# An antibody Fv against an Alteromonas DUF6436 domain

The site on this DUF6436 domain-containing protein from Alteromonas posed a mixed chemical problem. Its largely helical surface placed alanines and leucines beside a charged cluster of Glu, Lys and Asp, so an antibody had to cover nonpolar patches while giving partners to the charges it shielded from water. Nothing here was measured: every structure and every effect on binding was computed.

Target sequence: MPGWLKWALLSLWALSLLAGMLLYSQRQLTDFDPSLALSQAAASPTFDAAFVELLKDNGVKPGSIVHLQSDAGCYCNQLTAPHKRQLSARLGENYQLKQISLDASPALQNLITAFPAVAIVDKQGVLRYLGPYATGYGCFTGATLVDFIARAATATTSPGAIINAQATGCFCQT

Starting Fv: VH: EVQLLESGGGLVQPGGSLRLSCAASGFTLSDYSLAWVRQAPGKGLEWVSLLYDWSGKIYYADSVKGRFTISRDNSKNTLFLQMNRLRVEDTAVYFCVRRGKKSAGGFDLWGRGTLVTVSS VL: DIQMTQSPSTLSASVGDRVTMTCRASQTVYSFLAWYQQKPGKAPKLLIYQATNLQSGIPSRFSGSGSGTEFTLTISSLQPDDVATYYCQQGLSGATFGLGTKVEIK

Co-folded model of the target and the binder:
């Protein structure tokens, strides 16, 4: 077998592995709000208050980190445990972690069509953030929005909640 | 018994002012989001103002923005609506309403209403 | 501004009939919709919240369905006590009400 053919076969093997890895990676990235349901709702000037009312119906209290998930199997949901801990640590003992199943709330499911998602309700009961914990390949690399979310939750002035609906990343659809 | 009772309605000339009161009994007003809703004679319902309990944010319908002010006195367990520069089209029965603890579910407690007539 | 259109404006039916009425929003209100019953000279009474949930103390013959822009209130077996005007209300942007559907007994 000629030497150049050995190198050609090795190169084809390496390229096929790279192609397979790229295809796998692309299959793991989806839009957070593919139907634009959340984006359109958030355009209303009273959305923050209306959404908090839905959270109250699900037992949320002021000073909460609200984790929104589905019971459906989702690899990316399993990767969020460190993000929950990091966010709890950053916001401190003044905040409680609350988990809500989107499957149990059709009203929330009509707005939040991808998971895992997080909402921050501050000590005054004001929505500060709604969106994913991480974007892009962050669920695989560990790069997160946790610092950003914590700053949004603790800013002294806010013109309204940050609704991060335009994100792309590792999400499952409800 | 859990009740909302409006008062302060009456006859007023165009351009005048009127202050409506809503006394709550059987519950604490500050624990609930509140609103004023009006109904012109023979007409449907129209929201006037919303006051959200947690955020304290206040919203007004465009028809009354800049003229009406919603407020609450927690020590008296009373909601108010200050109505300034009244117009004939503001003639209506005004209801004080409470948004329930399952608050995305709408207004679960209504007062009996107080009539405001704006006429020369 | 979200407009709510109710139809029909008047509905006549016999006792025991299944009655339906519709509410259409000018843009999606998702599940932020409530239904109210109002009898003459009385304040409205909440029937349905979040489009489909029956309020405590309301008879089970009342049900709500729909999401987005189209919503339906159904009375499975009309009773004489159900003669009233029914209003829908969106809660996404302010609290806009429909013009009402008046239900009468034939």
């Amino acid at each position: 077998m000629p030497g150049w053919l050995k190198w050609a076969l090795l190169s084809l093997w390496a390229l096929s592995l790279l192609a397979g890895m790229l295809l796998y990676s692309q299959r793991q990235l989806t839009d957070f709000d593919p139907s634009l349901a959340l984006s359109q709702a958030a355009a209303s000037p009273t959305f923050d208050a209306a959404f908090v009312e839905l959270l109250k119906d699900n037992g949320v209290k002021p000073g909460s980190i609200v984790h929104l998930q589905s019971d459906a199997g989702c690899y990316c949901n399993q990767l969020t445990a460190p993000h929950k801990r990091q966010l709890s640590a950053r916001l401190g003992e003044n905040y409680q972690l609350k988990q809500i199943s989107l499957d149990a709330s059709p009203a929330l499911q009509n707005l939040i069509t991808a998971f895992p998602a997080v909402a921050i309700v501050d000590k005054q009961g004001v929505l500060r953030y709604l969106g994913p914990y991480a974007t892009g390949y962050g669920c695989f690399t560990g790069a997160t929005l946790v610092d950003f979310i914590a700053r949004a939750a603790t800013a002294t002035t806010s013109p309204g909640a940050i609704i991060n609906a335009q994100a792309t990343g590792c999400f499952c659809q409800t | 018994e859990v009740q909302l009772l409006e008062s302060g309605g009456g006859l007023v000339q165009p351009g005048g002012s009127l202050r409506l009161s809503c006394a709550a009994s059987g519950f604490t007003l500050s624990d609930y989001s509140l609103a004023w809703v009006r109904q012109a004679p023979g007409k449907g319902l129209e929201w006037v103002s919303l006051l959200y309990d947690w955020s304290g944010k206040i919203y007004y319908a465009d028809s009354v923005k800049g003229r009406f002010t919603i407020s609450r006195d927690n020590s008296k367990n009373t909601l108010f609506l200050q109505m300034n520069r009244l117009r004939v089209e503001d003639t209506a029965v005004y209801f004080c309403v409470r948004r329930g603890k399952k608050s995305a579910g709408g207004f679960d407690l209504w007062g009996r209403g107080t009539l405001v007539t704006v006429s020369s | 501004d979200i407009q709510m259109t109710q139809s029909p404006s008047t509905l006549s039916a016999s006792v025991g009939d299944r009655v339906t009425m519709t509410c259409r929003a000018s843009q999606t209100v998702y599940s932020f919709l409530a239904w109210y019953q109002q009898k003459p000279g009385k304040a409205p009474k909440l029937l349905i919240y979040q489009a489909t949930n029956l309020q405590s103390g309301i008879p089970s013959r009342f049900s709500g369905s729909g999401s987005g822009t189209e919503f339906t209130l159904t009375i499975s077996s009309l009773q004489p006590d159900d003669v009233a005007t029914y209003y829908c209300q969106q809660g996404l942007s302010g609290a806009t009400f429909g013009l009402g559907t008046k239900v009468e007994i034939k």

Residues are numbered sequentially along each chain, without an antibody numbering scheme. Each design was built from, and compared with, the working design, meaning the best one up to that point.

## CDR-H2 and CDR-L1

The first design combined heavy-chain Tyr52→Phe and Trp54→Gln. Tyr52 had rested on target Ala49, while Trp54 had covered target Val52, Lys56, Lys61, Pro62, Val121 and Gly125. In the prediction, this variant seemed to bind far less strongly than the starting Fv. No reliable binding pose emerged. Replacing a broad indole with a polar amide may have stripped away nonpolar contact, but the two substitutions could not be judged separately.

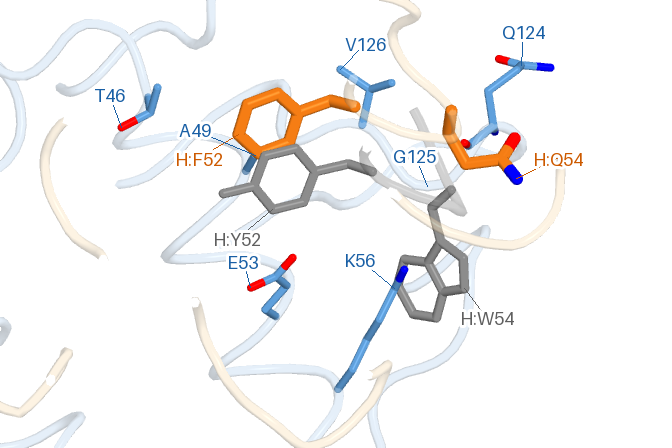
Heavy-chain Tyr52→Phe and Trp54→Gln near target Ala49, Glu53, Lys56 and Gly125, with old side chains gray, new ones orange and target residues blue. Each close-up shows one of several predicted models, with close polar atoms joined by dashes; the discussion ignores those that don't recur across predictions.

Heavy-chain Tyr52→Ser came next, together with heavy-chain Gly105→Ala in CDR-H3. The tyrosine had contacted target Ala49, and the glycine had no consistent partner. The variant was predicted to lose much of its affinity, and the model could not place it with confidence. Serine could have left a gap over Ala49, or the added methyl could have restricted the CDR-H3 backbone.

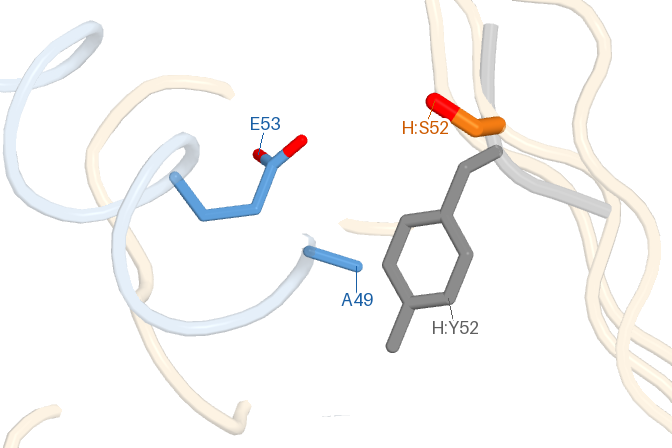
Heavy-chain Tyr52→Ser beside target Ala49 and Glu53.

Another design carried heavy-chain Ser55→Arg and light-chain Tyr30→Arg. Ser55 had only grazed target Gln124 and Val126. Tyr30 had lain against target Ala37, Ala41 and Leu111, hydrogen-bonding to the backbone of both alanines. With these substitutions applied, modelled binding was greatly reduced. The pose was too uncertain to interpret, although neither position had contacted an acidic residue that might compensate an arginine.

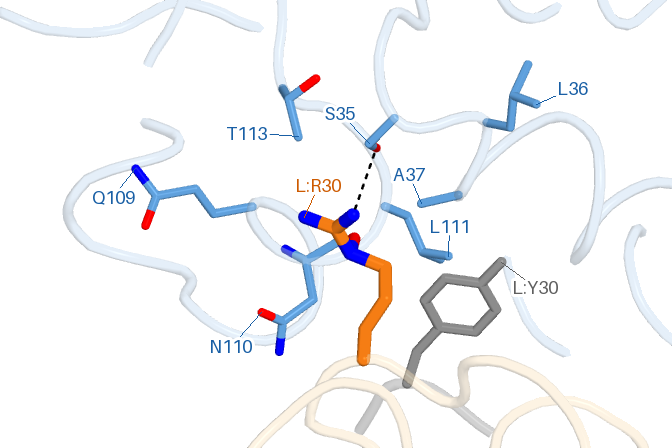
Light-chain Tyr30→Arg near target Ala37, Asn110 and Leu111.

Light-chain Tyr30→Ala was tried alone, removing the ring and hydroxyl that had engaged target Ala37, Ala41 and Leu111. The computed result suggested stronger binding, and this became the working design. Ala30 retained contact with Leu111. Elsewhere, light-chain Thr28 met target Gln40, light-chain Leu92 reached Ala41, and heavy-chain Ser33 formed a hydrogen bond to target Glu53. The tyrosine may have propped the Fv away from a better overall fit, despite its own hydrogen bonds.

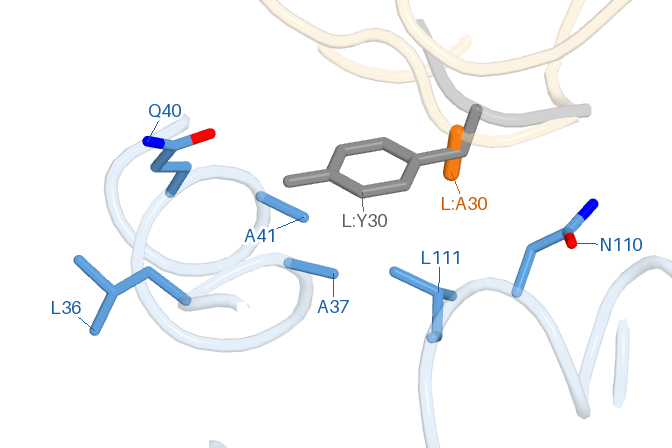
Light-chain Tyr30→Ala among target Ala37, Gln40, Ala41 and Leu111.

On that background, heavy-chain Tyr52→Phe was paired with heavy-chain Trp54→Met. Tyr52 now touched target Ala49 and Glu53, and Trp54 still spanned the patch from target Val52 to Gly125. The variant gained predicted affinity, and both substitutions joined Ala30 in the working design.

Phe52 added contact with target Ala50. Met54 gave up Val121 and Gly125 but lay against Val52, Lys56, Val60, Lys61 and Pro62. The backbones of heavy-chain Asp53 and Met54 hydrogen-bonded to target Glu53, and that of heavy-chain Asp31 to target Lys56, although heavy-chain Ala104 lost its contacts with target Glu53 and Asp57. A flexible, nonpolar methionine plausibly let the loop settle closer, but the gain belonged to the pair. The earlier Phe52/Gln54 design was an imperfect comparison because it still carried light-chain Tyr30.

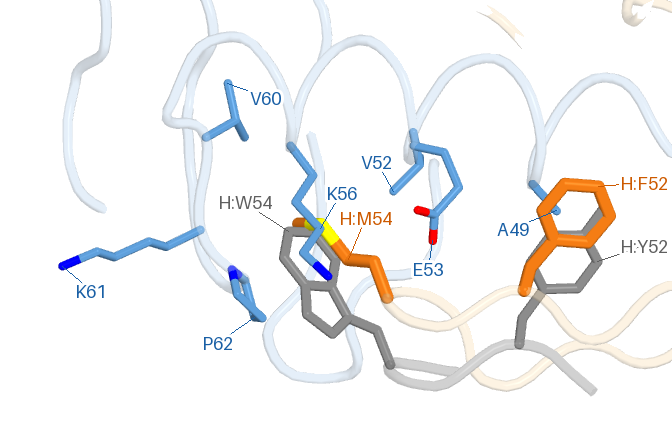
Heavy-chain Tyr52→Phe and Trp54→Met with target Ala49, Val52, Glu53, Lys56, Val60 and Pro62.

## The CDR-H2 flank and the light-chain contacts

Heavy-chain Ser55→Asp was combined with light-chain Ser93→Leu. Ser55 had brushed target Ala49, Glu53 and the Gln124–Val126 stretch, while Ser93 had hydrogen-bonded to target Ser44. With both applied, binding was expected to be much weaker. Asp55 sat against target Ala49 and Val126, and Leu93 touched Ala41 and Ser44 without the hydrogen bond. Both CDR-H2 backbone bonds to Glu53 disappeared. A carboxylate on a nonpolar patch near Glu53 could have been costly, as could the loss of the light-chain hydroxyl.

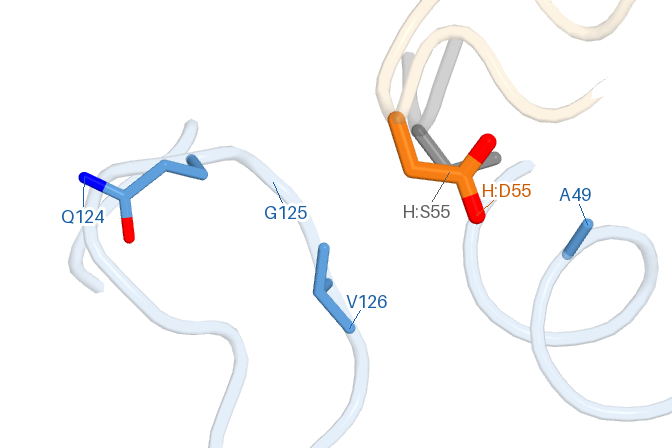
Heavy-chain Ser55→Asp beside target Ala49, Gln124, Gly125 and Val126.

Light-chain Ser31→Trp and Gln50→Phe put aromatics at two polar positions. Ser31 had touched target Pro106 and hydrogen-bonded to Asn110. Gln50 had lain against target Pro106 and Ala107, bonding to Ser105 and the Ala107 backbone. This variant appeared in the model to bind far less strongly than the working design. Trp31 rested on Asn110 and Phe50 on Pro106 and Ala107, but those hydrogen bonds were gone, as was the salt bridge from heavy-chain Arg99 to target Asp57. Ring contact apparently could not replace polar pairing here, though either substitution might have dominated.

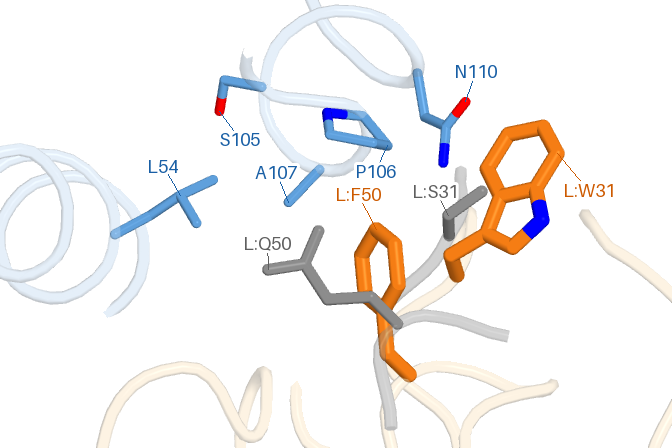
Light-chain Ser31→Trp and Gln50→Phe near target Ser105, Pro106, Ala107 and Asn110.

Heavy-chain Lys57→Phe replaced a side chain that had leaned on target Ala49. The variant lost predicted affinity. Phe57 kept that contact and added target Val126, yet the CDR-H2 backbone bonds to Glu53 vanished, along with the bond from heavy-chain Tyr59 to the target Pro45 backbone. The rigid ring probably displaced the loop, costing more than the added contact was worth.

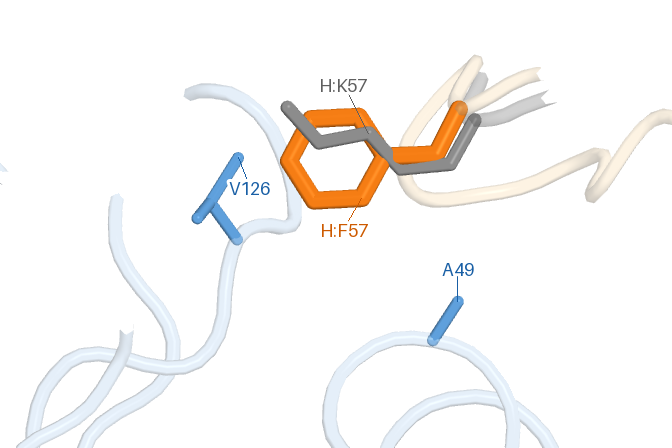
Heavy-chain Lys57→Phe next to target Ala49 and Val126.

Heavy-chain Tyr59→Arg altered a residue that had covered target Pro45, Thr46 and Ala49 while hydrogen-bonding to the Pro45 backbone. With it applied, computed binding fell sharply. Arg59 preserved the hydrogen bond but packed only against Thr46. Heavy-chain Phe52 lost target Ala50, and the CDR-H2 backbone again lost Glu53. The hydrogen bond alone was evidently insufficient, which suggested that the fit of the tyrosine ring helped position the loop.

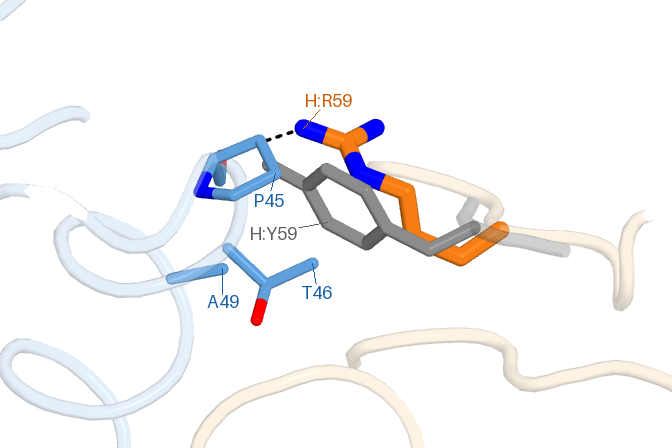
Heavy-chain Tyr59→Arg beside target Pro45, Thr46 and Ala49.

Light-chain Ser31→Asp introduced a charge where serine had touched target Pro106 and bonded to Asn110. The prediction pointed to weaker binding than the working design's. Asp31 still bonded to Asn110 and packed against it and Ala107, but light-chain Gln50 lost its Pro106 contact and its bonds to Ser105 and Ala107. The larger, charged group seemed to preserve its own interaction at its neighbor's expense.

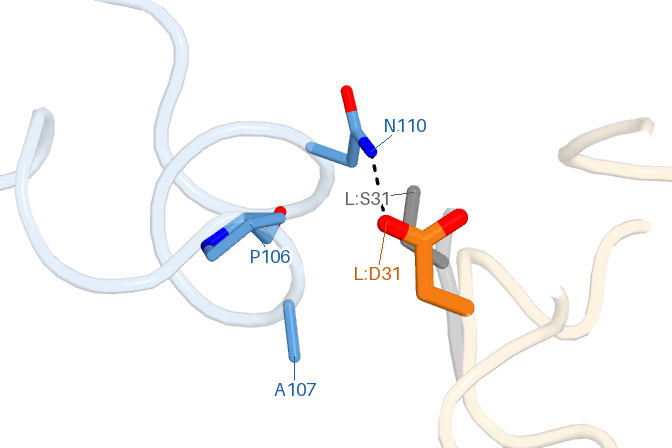
Light-chain Ser31→Asp with target Pro106, Ala107 and Asn110.

## CDR-H1 and the contacts along the target helices

Heavy-chain Asp31→Glu was paired with light-chain Phe32→Tyr. Asp31 had bonded through its backbone to target Lys56, and Phe32 had rested on target Leu54, Ala107 and Leu111. The variant was computed to lose affinity. Glu31 kept the backbone bond, whereas Tyr32 touched Ala50 and Ala107 and left both leucines. Heavy-chain Tyr59 also lost its packing against target Pro45. The added hydroxyl may have shifted the light-chain ring, though this design alone could not establish that.

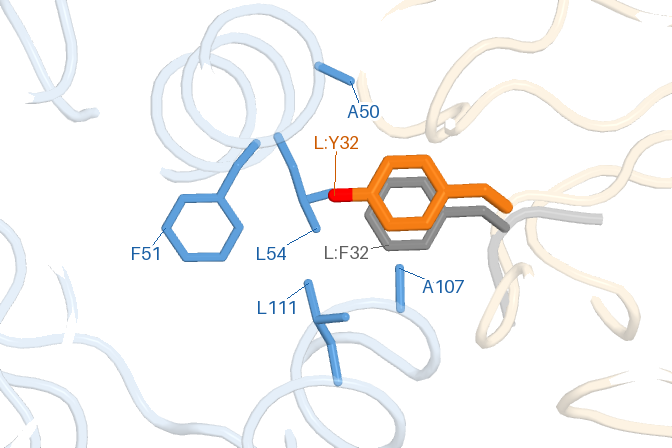
Light-chain Phe32→Tyr among target Ala50, Leu54, Ala107 and Leu111.

Heavy-chain Tyr59→Trp enlarged the ring lying on target Pro45, Thr46 and Ala49 and removed the hydroxyl available to the Pro45 backbone. With this substitution, modelled binding was reduced. Trp59 retained packing on Pro45 and Thr46 but lost Ala49 and the hydrogen bond. As with arginine, the heavy-chain Phe52 contact with Ala50 and the CDR-H2 backbone bonds to Glu53 disappeared. Both replacements suggested that tyrosine's particular shape and reach mattered.

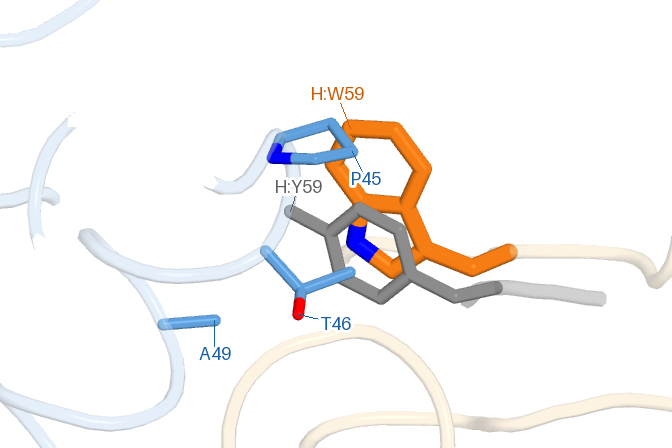
Heavy-chain Tyr59→Trp against target Pro45, Thr46 and Ala49.

Heavy-chain Ser33→Tyr moved a hydroxyl that had bonded to target Glu53 onto a much longer side chain. The variant seemed, by prediction, to bind far less strongly, and no dependable pose was found. There was probably too little room for a ring where serine had met the carboxylate.

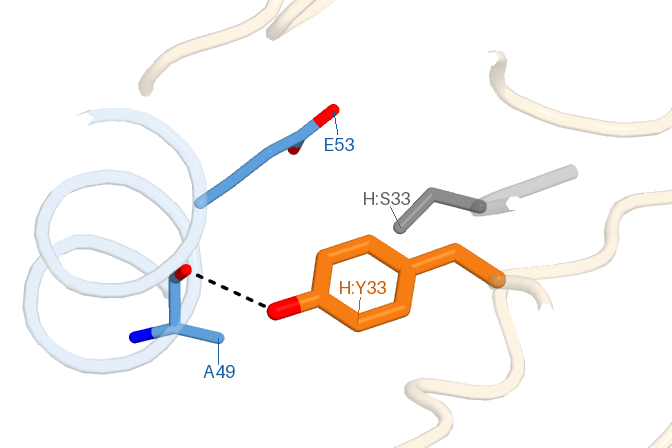
Heavy-chain Ser33→Tyr near target Ala49 and Glu53.

Heavy-chain Ser33→Leu was then combined with light-chain Ala30→Ile. Ser33 had supplied that bond to target Glu53, while Ala30 had touched target Asn110 and Leu111. The variant suffered a large loss of predicted affinity. Leu33 scarcely reached Glu53, and Ile30 gained no partners beyond alanine's. Light-chain Thr28 lost target Ala37, and heavy-chain Lys102 lost its backbone bond to target Asp57. Depriving Glu53 of a donor was a plausible cause, but extra bulk at light-chain position 30 could also have contributed.

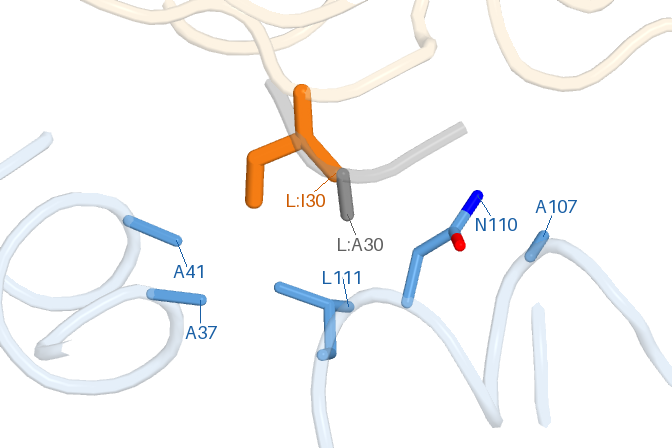
Light-chain Ala30→Ile among target Ala37, Ala41, Asn110 and Leu111.

Heavy-chain Phe52→Val shortened the side chain spanning target Ala49, Ala50 and Glu53. With it applied, expected binding was greatly reduced, and the model settled on no convincing pose. Valine was still nonpolar but presumably too short to cover this stretch of helix, a reading consistent with the earlier serine design.

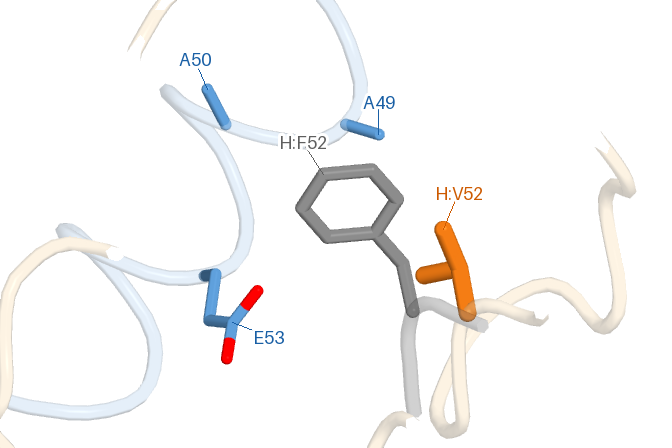
Heavy-chain Phe52→Val beside target Ala49, Ala50 and Glu53.

Light-chain Phe32→Asn exchanged the ring on target Leu54, Ala107 and Leu111 for a small amide. In the model, the variant appeared to bind about as strongly as the working design, and it was not adopted. Asn32 only skimmed Leu54 and Ala107, while light-chain Leu92 picked up Leu111. That compensation may explain why the ring was dispensable, although the contacts did not fully account for the tolerance: light-chain Thr28 also lost target Gln40, and light-chain Gln50 lost its bond to Ser105.

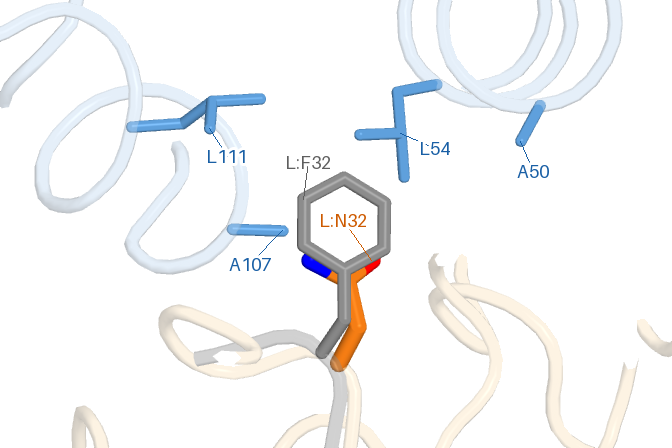
Light-chain Phe32→Asn near target Ala50, Leu54, Ala107 and Leu111.

Heavy-chain Asp31→Glu was also tested alone, at the position whose backbone had bonded to target Lys56. The variant roughly kept its predicted affinity, and the working design stayed unchanged. Glu31 made the same bond, as expected of an interaction that did not use the side chain. Heavy-chain Tyr59 again lost its packing on target Pro45, at little apparent cost. This pointed to light-chain Phe32→Tyr as the likely source of the earlier pair's decline.

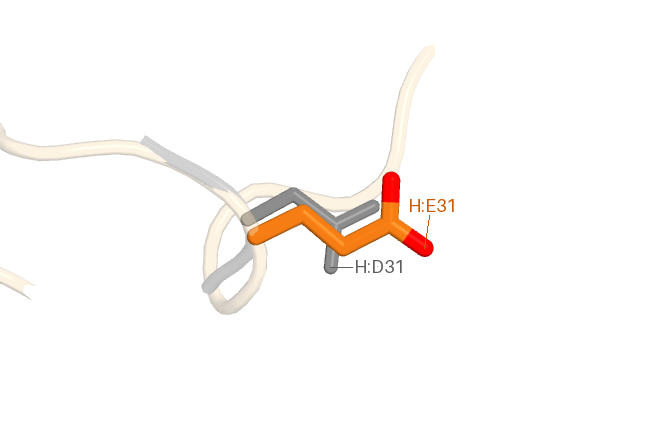
Heavy-chain Asp31→Glu, with no target residue close enough to be drawn.

## The assembled interface

The best design overall carried light-chain Tyr30→Ala with heavy-chain Tyr52→Phe and Trp54→Met. It was predicted to bind far better than the starting Fv, with a confidently modelled interface.

Final Fv: VH: EVQLLESGGGLVQPGGSLRLSCAASGFTLSDYSLAWVRQAPGKGLEWVSLLFDMSGKIYYADSVKGRFTISRDNSKNTLFLQMNRLRVEDTAVYFCVRRGKKSAGGFDLWGRGTLVTVSS VL: DIQMTQSPSTLSASVGDRVTMTCRASQTVASFLAWYQQKPGKAPKLLIYQATNLQSGIPSRFSGSGSGTEFTLTISSLQPDDVATYYCQQGLSGATFGLGTKVEIK

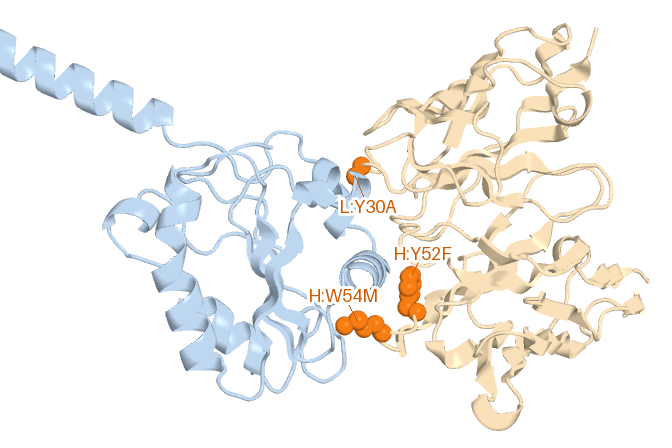
The final complex, with the target pale blue, the Fv pale orange and side chains that differ from the start shown as orange spheres.

## What this target wanted from a binder

The predictions favored a closely seated CDR-H2. On the heavy chain, that meant an aromatic ring at position 52 over target Ala49 and Ala50, paired with flexible, nonpolar Met54 on the Val52–Pro62 patch. Tyr59 was preferred against target Pro45 and Thr46, and Lys57 over phenylalanine beside Ala49. The charged cluster was met by small, hydrogen-bonding heavy-chain Ser33 and the CDR-H2 backbone at Glu53. Salt bridges ran from heavy-chain Asp53 to target Lys56 and from heavy-chain Arg99 to target Glu53 and Asp57, though neither heavy-chain residue was varied.

On the light chain, the predictions favored a small residue at position 30 and the neutral, polar Ser31 and Gln50 against target Ser105–Asn110. Light-chain position 32 accepted Phe or Asn but apparently not Tyr, and heavy-chain position 31 accepted either acid.

The changes to avoid were a bulky residue at heavy-chain position 33, a short one at heavy-chain position 52 and an acid at light-chain position 31. More generally, the predictions disfavored substitutions that added local contact while breaking neighboring hydrogen bonds, especially those between the CDR-H2 backbone and target Glu53.